Minibinder variants against Immunity protein 51

The starting design was an 81-residue minibinder modelled against Immunity protein 51 from Actinomycetes. All structures and binding outcomes described here came from computational predictions, and none was measured.

Target sequence: MTQQPPGELDGARVLQFALIGPAQPATGNTFHFGDFPDVVRGLALACYEGGKSVYLFYCDAEWNVLTDTCHSTSQDAIDQARFEFGGLEFQDL

Starting design: SMEAEIAALIRRVRESGVAEQVLRILRENEGPPFTVVFPRRSPGKPKENIENRSSFSFLPEDVEKRRQTVAALEEVIAAQQ

This is the structural model for those sequences.
Amino acid sequence: MTQQPPGELDGARVLQFALIGPAQPATGNTFHFGDFPDVVRGLALACYEGGKSVYLFYCDAEWNVLTDTCHSTSQDAIDQARFEFGGLEFQDL
Amino acid sequence: SMEAEIAALIRRVRESGVAEQVLRILRENEGPPFTVVFPRRSPGKPKENIENRSSFSFLPEDVEKRRQTVAALEEVIAAQQ
């Protein structure tokens, strides 16, 4: 896994990120459907230009965006991430 | 609104073919909060519209939202006869 995401994911500017490894166990509080397997290896908080929302991007080991959640603030996005994974440490990009 | 959120969720459920699975989750998780997440709709576009959301959360206090969602899921399942 690359230790940092690119500065931009899916056209959105990355603000913060966290890596998911053995120290970040899934809590079981979230049910993912579709092609979302046990491949989440990174989370990124990102904003689109001109947008008001903060997106939580769920990424694989190559920083491909698998899915997302949308929040009013960075703290709301971090709260959702911690609801889903333990031991998260977010870093500024 | 609650009605718009439920409609968006039902659309995602129909697209993914998971109505029975989501209904089971609702019935099994009446106390604890939970979230369901679907695959992304459109890369590279702003997702300010509820119709483009990929996730939906249910809290313990969401009694009416849960009730209406269960009813809507039951209708989806019945229509698949």
């Amino acid at each position: 896994m690359t230790q940092q995401p690119p500065g931009e994911l899916d056209g959105a500017r990355v603000l913060q990120f966290a890596l998911i490894g053995p120290a970040q166990p899934a809590t079981g509080n979230t049910f993912h459907f579709g092609d979302f397997p046990d491949v989440v290896r990174g989370l990124a908080l990102a904003c689109y230009e001109g947008g008001k929302s903060v997106y939580l991007f769920y990424c694989d080991a190559e920083w491909n965006v698998l899915t997302d959640t949308c929040h009013s603030t960075s703290q709301d996005a971090i709260d959702q991430a911690r609801f889903e994974f333990g031991g998260l440490e977010f870093q500024d990009l | 609104s609650m009605e718009a959120e439920i409609a968006a969720l039902i659309r995602r459920v129909r697209e993914s073919g998971v109505a029975e699975q989501v209904l089971r989750i609702l019935r099994e998780n009446e106390g604890p909060p939970f979230t369901v997440v679907f695959p992304r709709r459109s890369p590279g576009k702003p997702k300010e519209n509820i119709e483009n959301r990929s996730s939906f959360s249910f809290l313990p206090e969401d009694v009416e939202k849960r009730r209406q969602t269960v009813a809507a899921l039951e209708e989806v399942i019945a229509a698949q006869q």

The binder's first strand paired with a target strand, T35 and V37 making backbone hydrogen bonds along target N29, F31 and F33. Binder V18, Q21, V22 and I25, on the second helix, gathered around target F33. In the long loop after the strand, binder R40 formed salt bridges with target D10 and D68. This design was the initial reference, the running best on which each round was built and against which it was compared.

Round 1 combined N29->F/E48->K, and the pair was about level by the score. On the second helix, phenylalanine rested against target F31, which asparagine had only grazed. In the loop, lysine gave up the hydrogen bonds from binder E48 to target S53 and Y55. A gain may have offset a loss, or neither may have mattered much. The reference stayed.

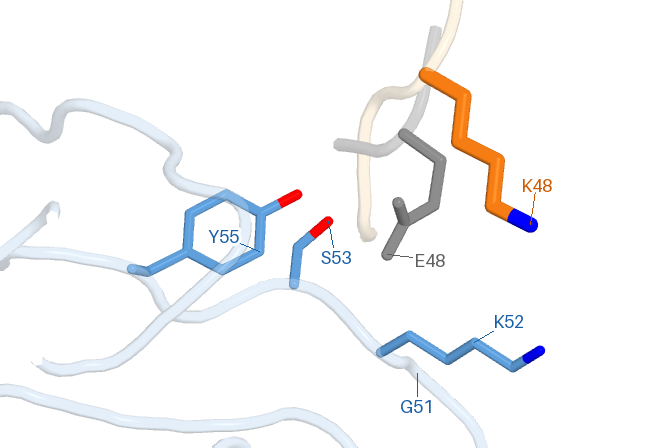
Binder E48->K near target G51, K52, S53 and Y55, with the old side chain gray, the new one orange and target residues blue. Only one of the repeated predictions is pictured each time, with dashes for its possible hydrogen bonds; some don't hold up in repeat predictions, and the text doesn't count them.

In round 2, S55->A on the second strand was computed to be neutral and was not kept. Alanine lay against target T69 as serine had, suggesting that this contact did not need a hydroxyl group.

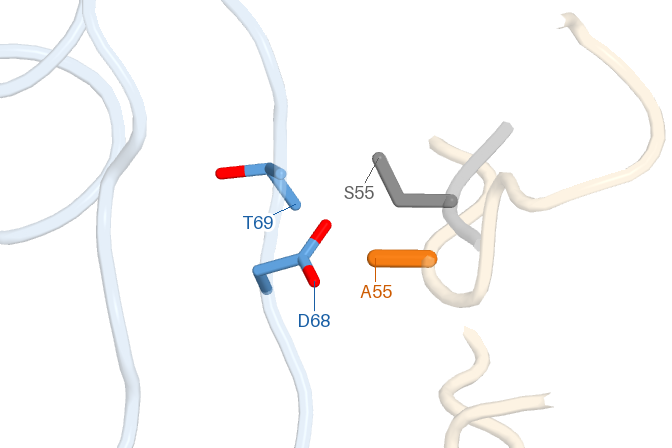
Binder S55->A beside target D68 and T69.

Round 3 introduced V36->Y/V37->E, which was far inferior by the score and was dropped. In the first strand, V36 had touched target F33, and V37 had sat against target H32 and T67. The variant could not be placed reliably on the target. A bulky ring or a partly buried charge may have disturbed the strand pairing, but the two mutations could not be judged separately.

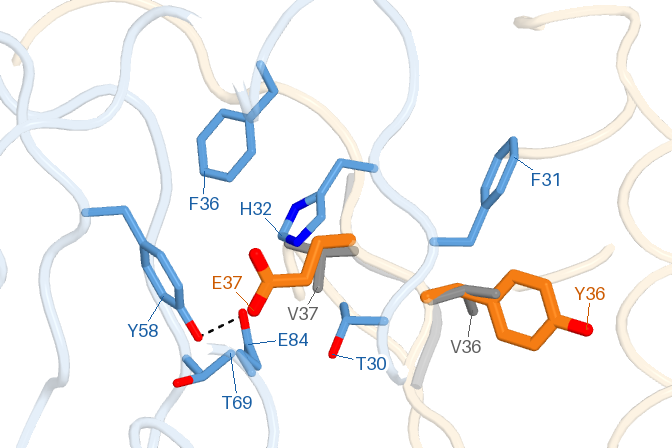
Binder V36->Y/V37->E with target T30, F31, H32, Y58 and E84.

The mutations of round 4, N29->Y/T35->Y, were computed to be unfavorable and were discarded. Binder Y29 settled against target F31. Binder Y35 reached target T69 and Q80 but lost threonine's contact with target T30 and its backbone hydrogen bond to target N29. The larger ring may have loosened that end of the strand pairing, although its effect was not isolated.

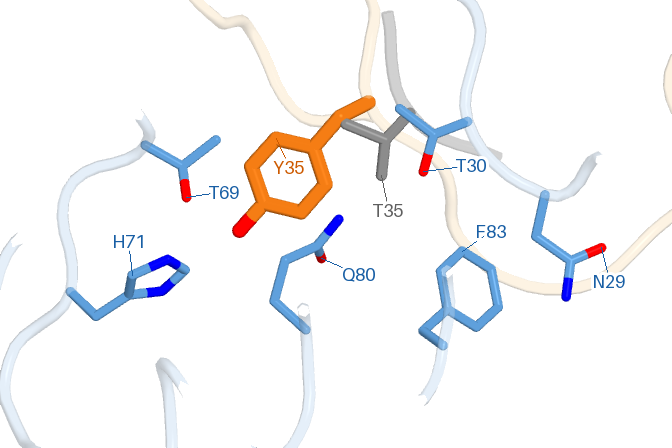
Binder T35->Y among target N29, T30, T69, H71, Q80 and F83.

With Q21->E in round 5, the score hardly moved and the reference stood. Glutamate, similar in shape to glutamine, still leaned from the second helix onto target F33, so the added charge appeared to be tolerated.

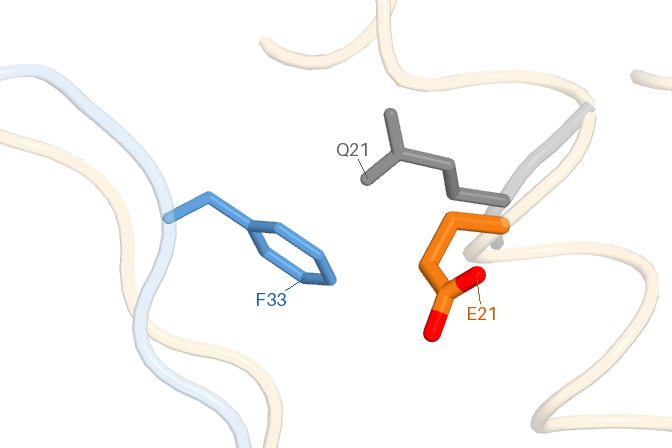
Binder Q21->E next to target F33.

Round 6 tested K47->I in the long loop and was computed to be neutral, leaving the reference in place. Isoleucine no longer rested on target Y55 but kept the hydrogen bond to it, which came from the binder's backbone and did not require lysine's charge.

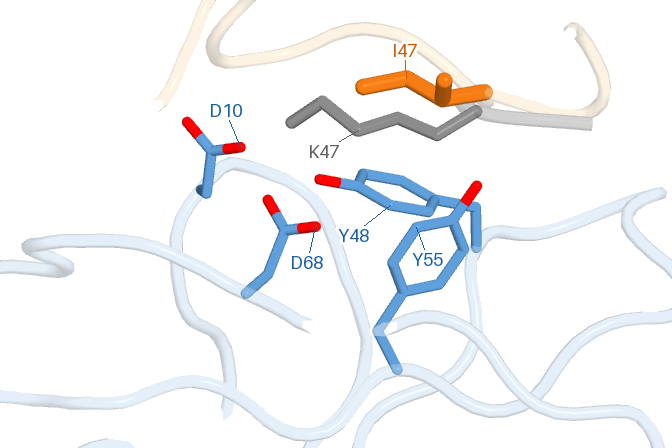
Binder K47->I with target D10, Y48, Y55 and D68.

In round 7, V18->M/I25->F was inferior by the score and was set aside. Both original helix residues had contacted target F33, and I25 had also met target F31. No dependable bound arrangement emerged for the variant. Larger side chains may have crowded these aromatic rings, but there were no new contacts to check that against.

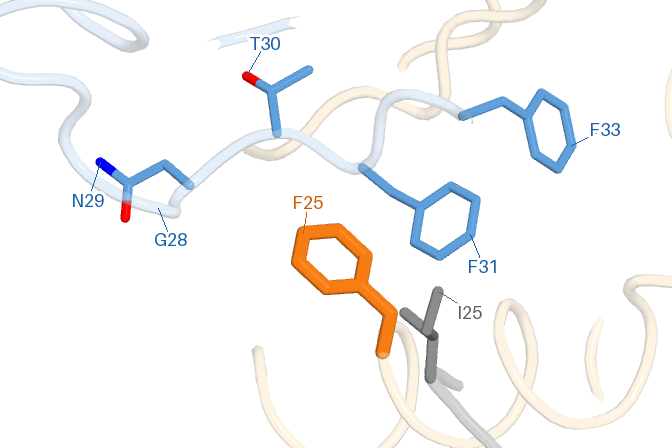
Binder I25->F near target N29, T30, F31 and F33.

Round 8 made K47->F, which roughly tied with the reference by the score and was not adopted. Phenylalanine only brushed target Y55, and the backbone hydrogen bond to it disappeared. Together with round 6, this suggested that binder position 47 contributed little.

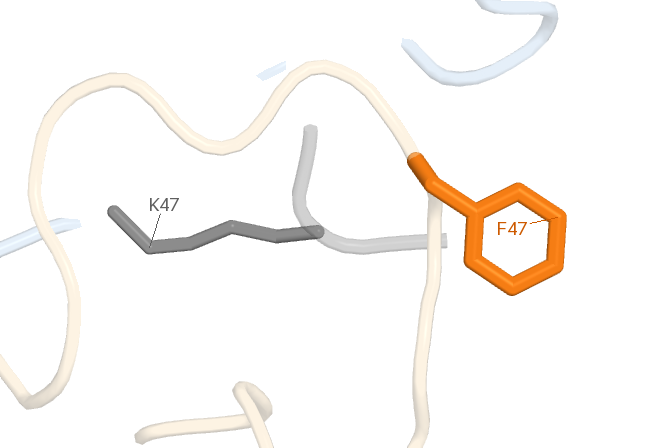
Binder K47->F, with the old binder laid onto the new pose.

P32->R, in round 9, was computed to be favorable and entered the reference. Proline, in the loop just before the first strand, had made no lasting contact with the target. Arginine formed a hydrogen bond to target N29, and binder T35 gained one to target Q80. The long polar side chain may have helped directly, or removing proline's constraint may have let the strand settle.

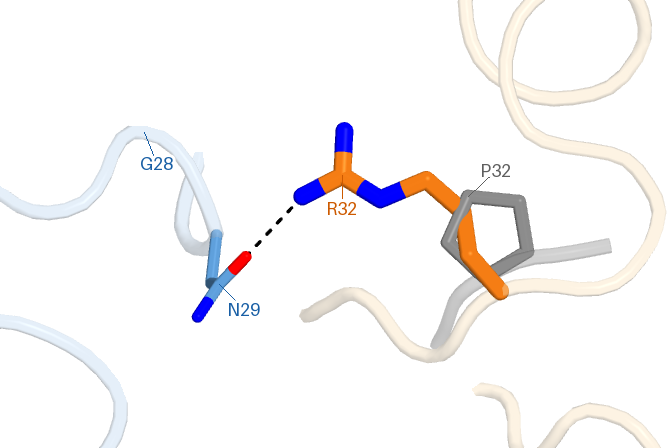
Binder P32->R beside target G28 and N29.

Round 10 added P43->K/K45->P in the long loop. The variant was superior by the score and became the reference. Position 43 remained at the fringe of target D10, whereas P45 sat against target Y48, which lysine had scarcely reached. Proline rings pack well on aromatic faces and stiffen loops, a plausible explanation, though neither mutation was tried alone. The hydrogen bond from binder R32 to target N29 was lost, so it seemed dispensable.

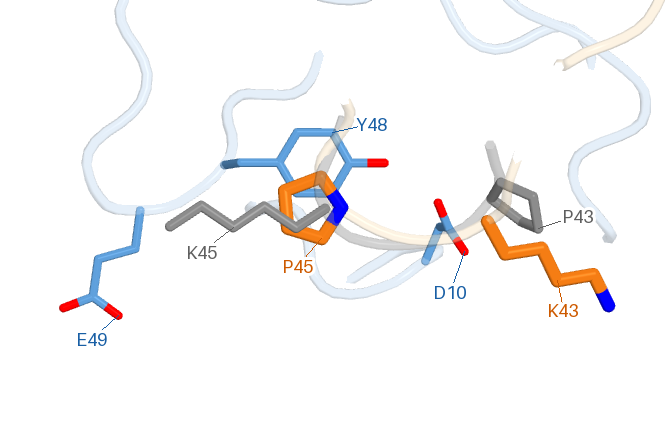
Binder P43->K/K45->P with target D10, Y48 and E49.

In round 11, V22->I made no real difference to the score and was not retained. Isoleucine met target F33 from the second helix just as valine had, and its extra carbon found no new partner.

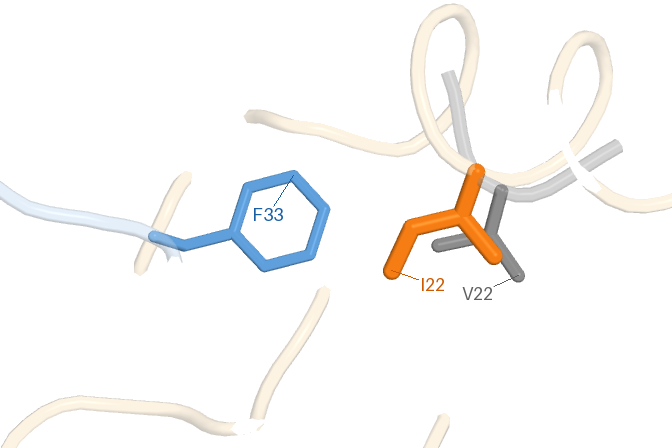
Binder V22->I next to target F33.

Round 12 placed V37->Q in the first strand, a mutation computed to be neutral. Glutamine preserved the backbone pairing with target F31 and F33 and added hydrogen bonds to target H32 and Y58, while binder T35 lost its packing against target Q80. The new bonds may only have repaid the cost of taking an amide out of water. Valine stayed in the reference.

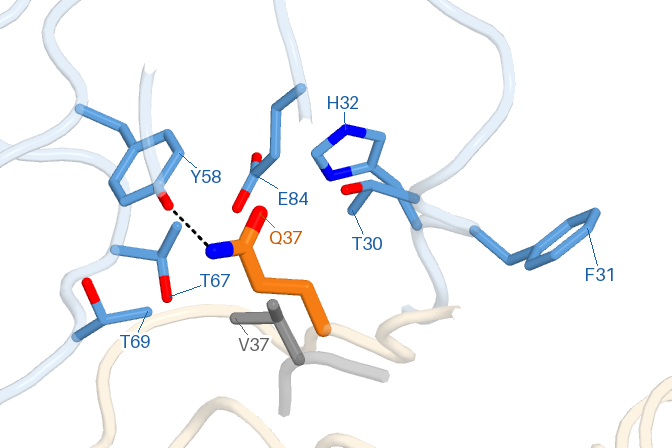
Binder V37->Q among target T30, H32, Y58, T67 and T69.

Round 13 applied Q21->E to the current reference, and the two were about even by the score. This time glutamate only skimmed target F33, suggesting that binder position 21 was peripheral to that cluster. Glutamine was retained.

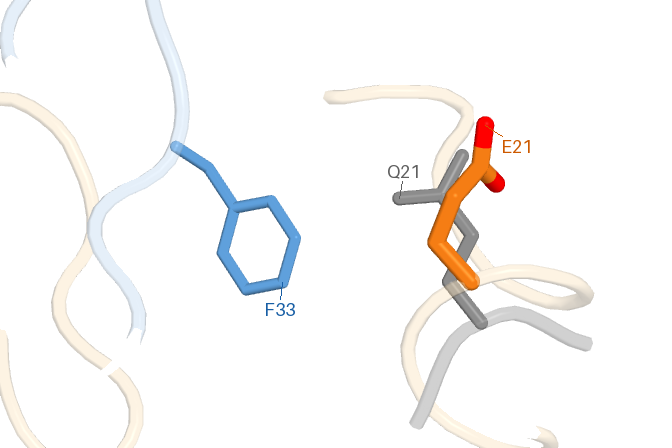
Binder Q21->E with target F33.

For round 14, the loop mutation G44->V was computed to be neutral and was not carried forward. Glycine's backbone hydrogen bond to target D10 vanished, and valine made no persistent contact in its place. That bond apparently counted for little, perhaps because binder R40 also engaged target D10.

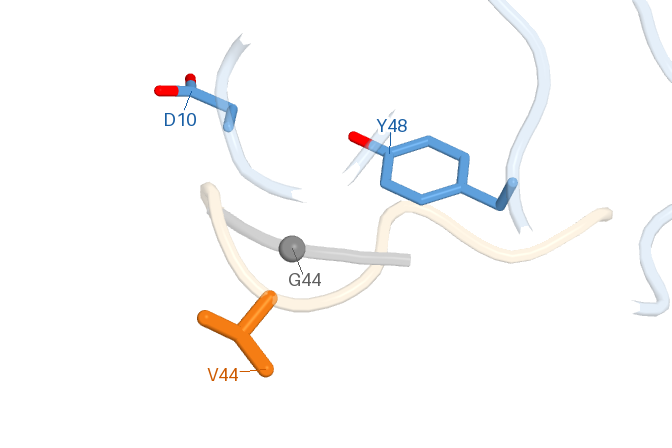
Binder G44->V near target D10 and Y48.

V18->L followed in round 15 and left the score about where it was, so the reference held. Leucine kept the contact with target F33, while nearby binder Q21 lost its own. A slightly larger aliphatic side chain seemed to fit this part of the helix without adding anything.

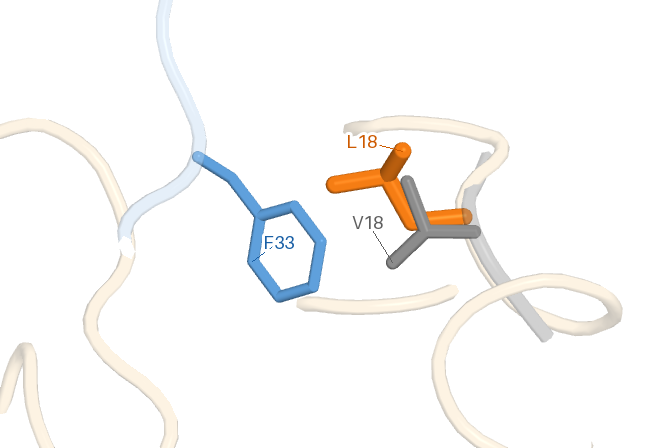
Binder V18->L beside target F33.

Round 16 paired T35->W/V37->T, which was computed to be strongly unfavorable and was rejected. The strand's backbone hydrogen bonds survived, tryptophan extended to target T69, H71 and F83, and binder T37 gained a hydrogen bond to target H32. Elsewhere, binder P39 shifted from target F33 to target F36, and binder E48 lost a hydrogen bond to target S53. These contacts did not explain so large a decline.

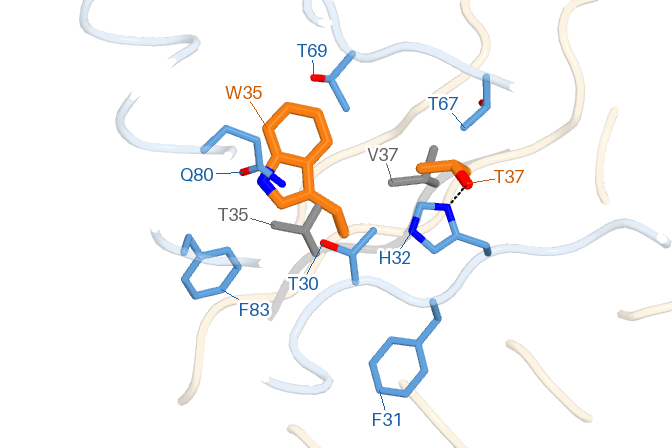
Binder T35->W/V37->T with target T30, H32, T67, T69, Q80 and F83.

In round 17, S54->N was superior by the score and was taken into the reference. Serine, in the loop just before the second strand, had hardly reached target D68. Asparagine lay against it and formed a hydrogen bond to it, probably because the longer side chain brought an amide donor within range of the aspartate.

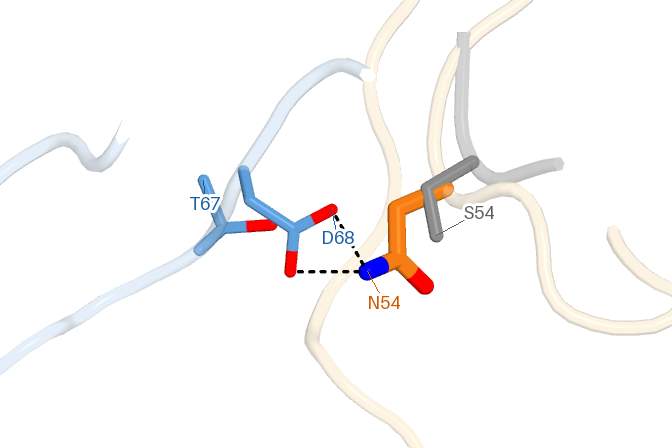
Binder S54->N beside target T67 and D68.

Round 18 tried N54->L, which was far inferior by the score, and asparagine stayed. Leucine lost the hydrogen bond and made only glancing contact with target T67 and D68, while binder T35 also parted from target Q80. Since leucine is close to asparagine in size but nonpolar, this acidic site appeared to call for polarity more than bulk.

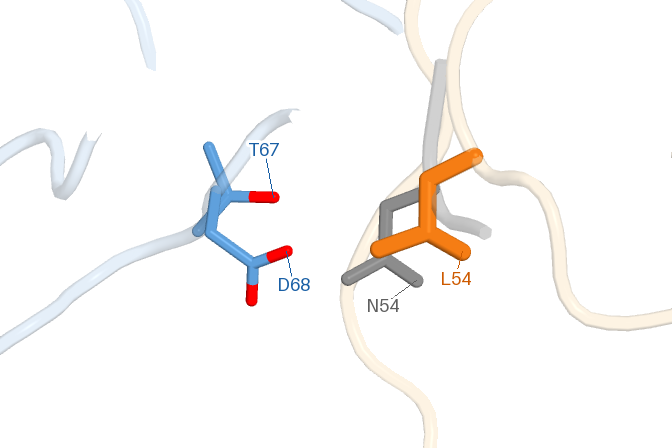
Binder N54->L beside target T67 and D68.

The best design overall was that of round 17, carrying P32->R/P43->K/K45->P/S54->N. It was far superior to the start by the score, and its interface was predicted with confidence.

Final design: SMEAEIAALIRRVRESGVAEQVLRILRENEGRPFTVVFPRRSKGPPKENIENRNSFSFLPEDVEKRRQTVAALEEVIAAQQ

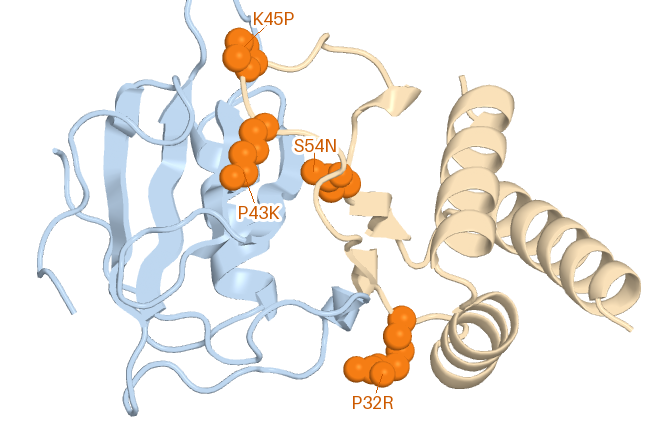
The whole final complex, with the target pale blue, the binder pale orange and side chains that differ from the start as orange spheres.

The predictions favored a binder that paired a strand with target N29 to F33 and covered target F31 and F33 with nonpolar side chains, here V18, V22, I25, F34, V36, F38 and P39. Threonine suited binder position 35, and either valine or glutamine suited 37. Modest aliphatic enlargement at 18 or 22 was tolerated without benefit. In the loops, the favored arrangement had binder R40 bridging target D10 and D68 (though it was never varied), asparagine at 54 bonding to target D68, arginine at 32, and proline at 45 against target Y48, introduced together with lysine at 43. Binder positions 21, 47 and 55 were indifferent to the substitutions tried.

The predictions argued against leucine at binder position 54, beside the target's aspartate. They also disfavored every variant with a large aromatic residue at binder position 25, 35 or 36, although each of these carried a second mutation. Extra contacts alone were no guarantee of better predicted binding, and the gains came from loop mutations that left the paired strand and its nonpolar cover intact.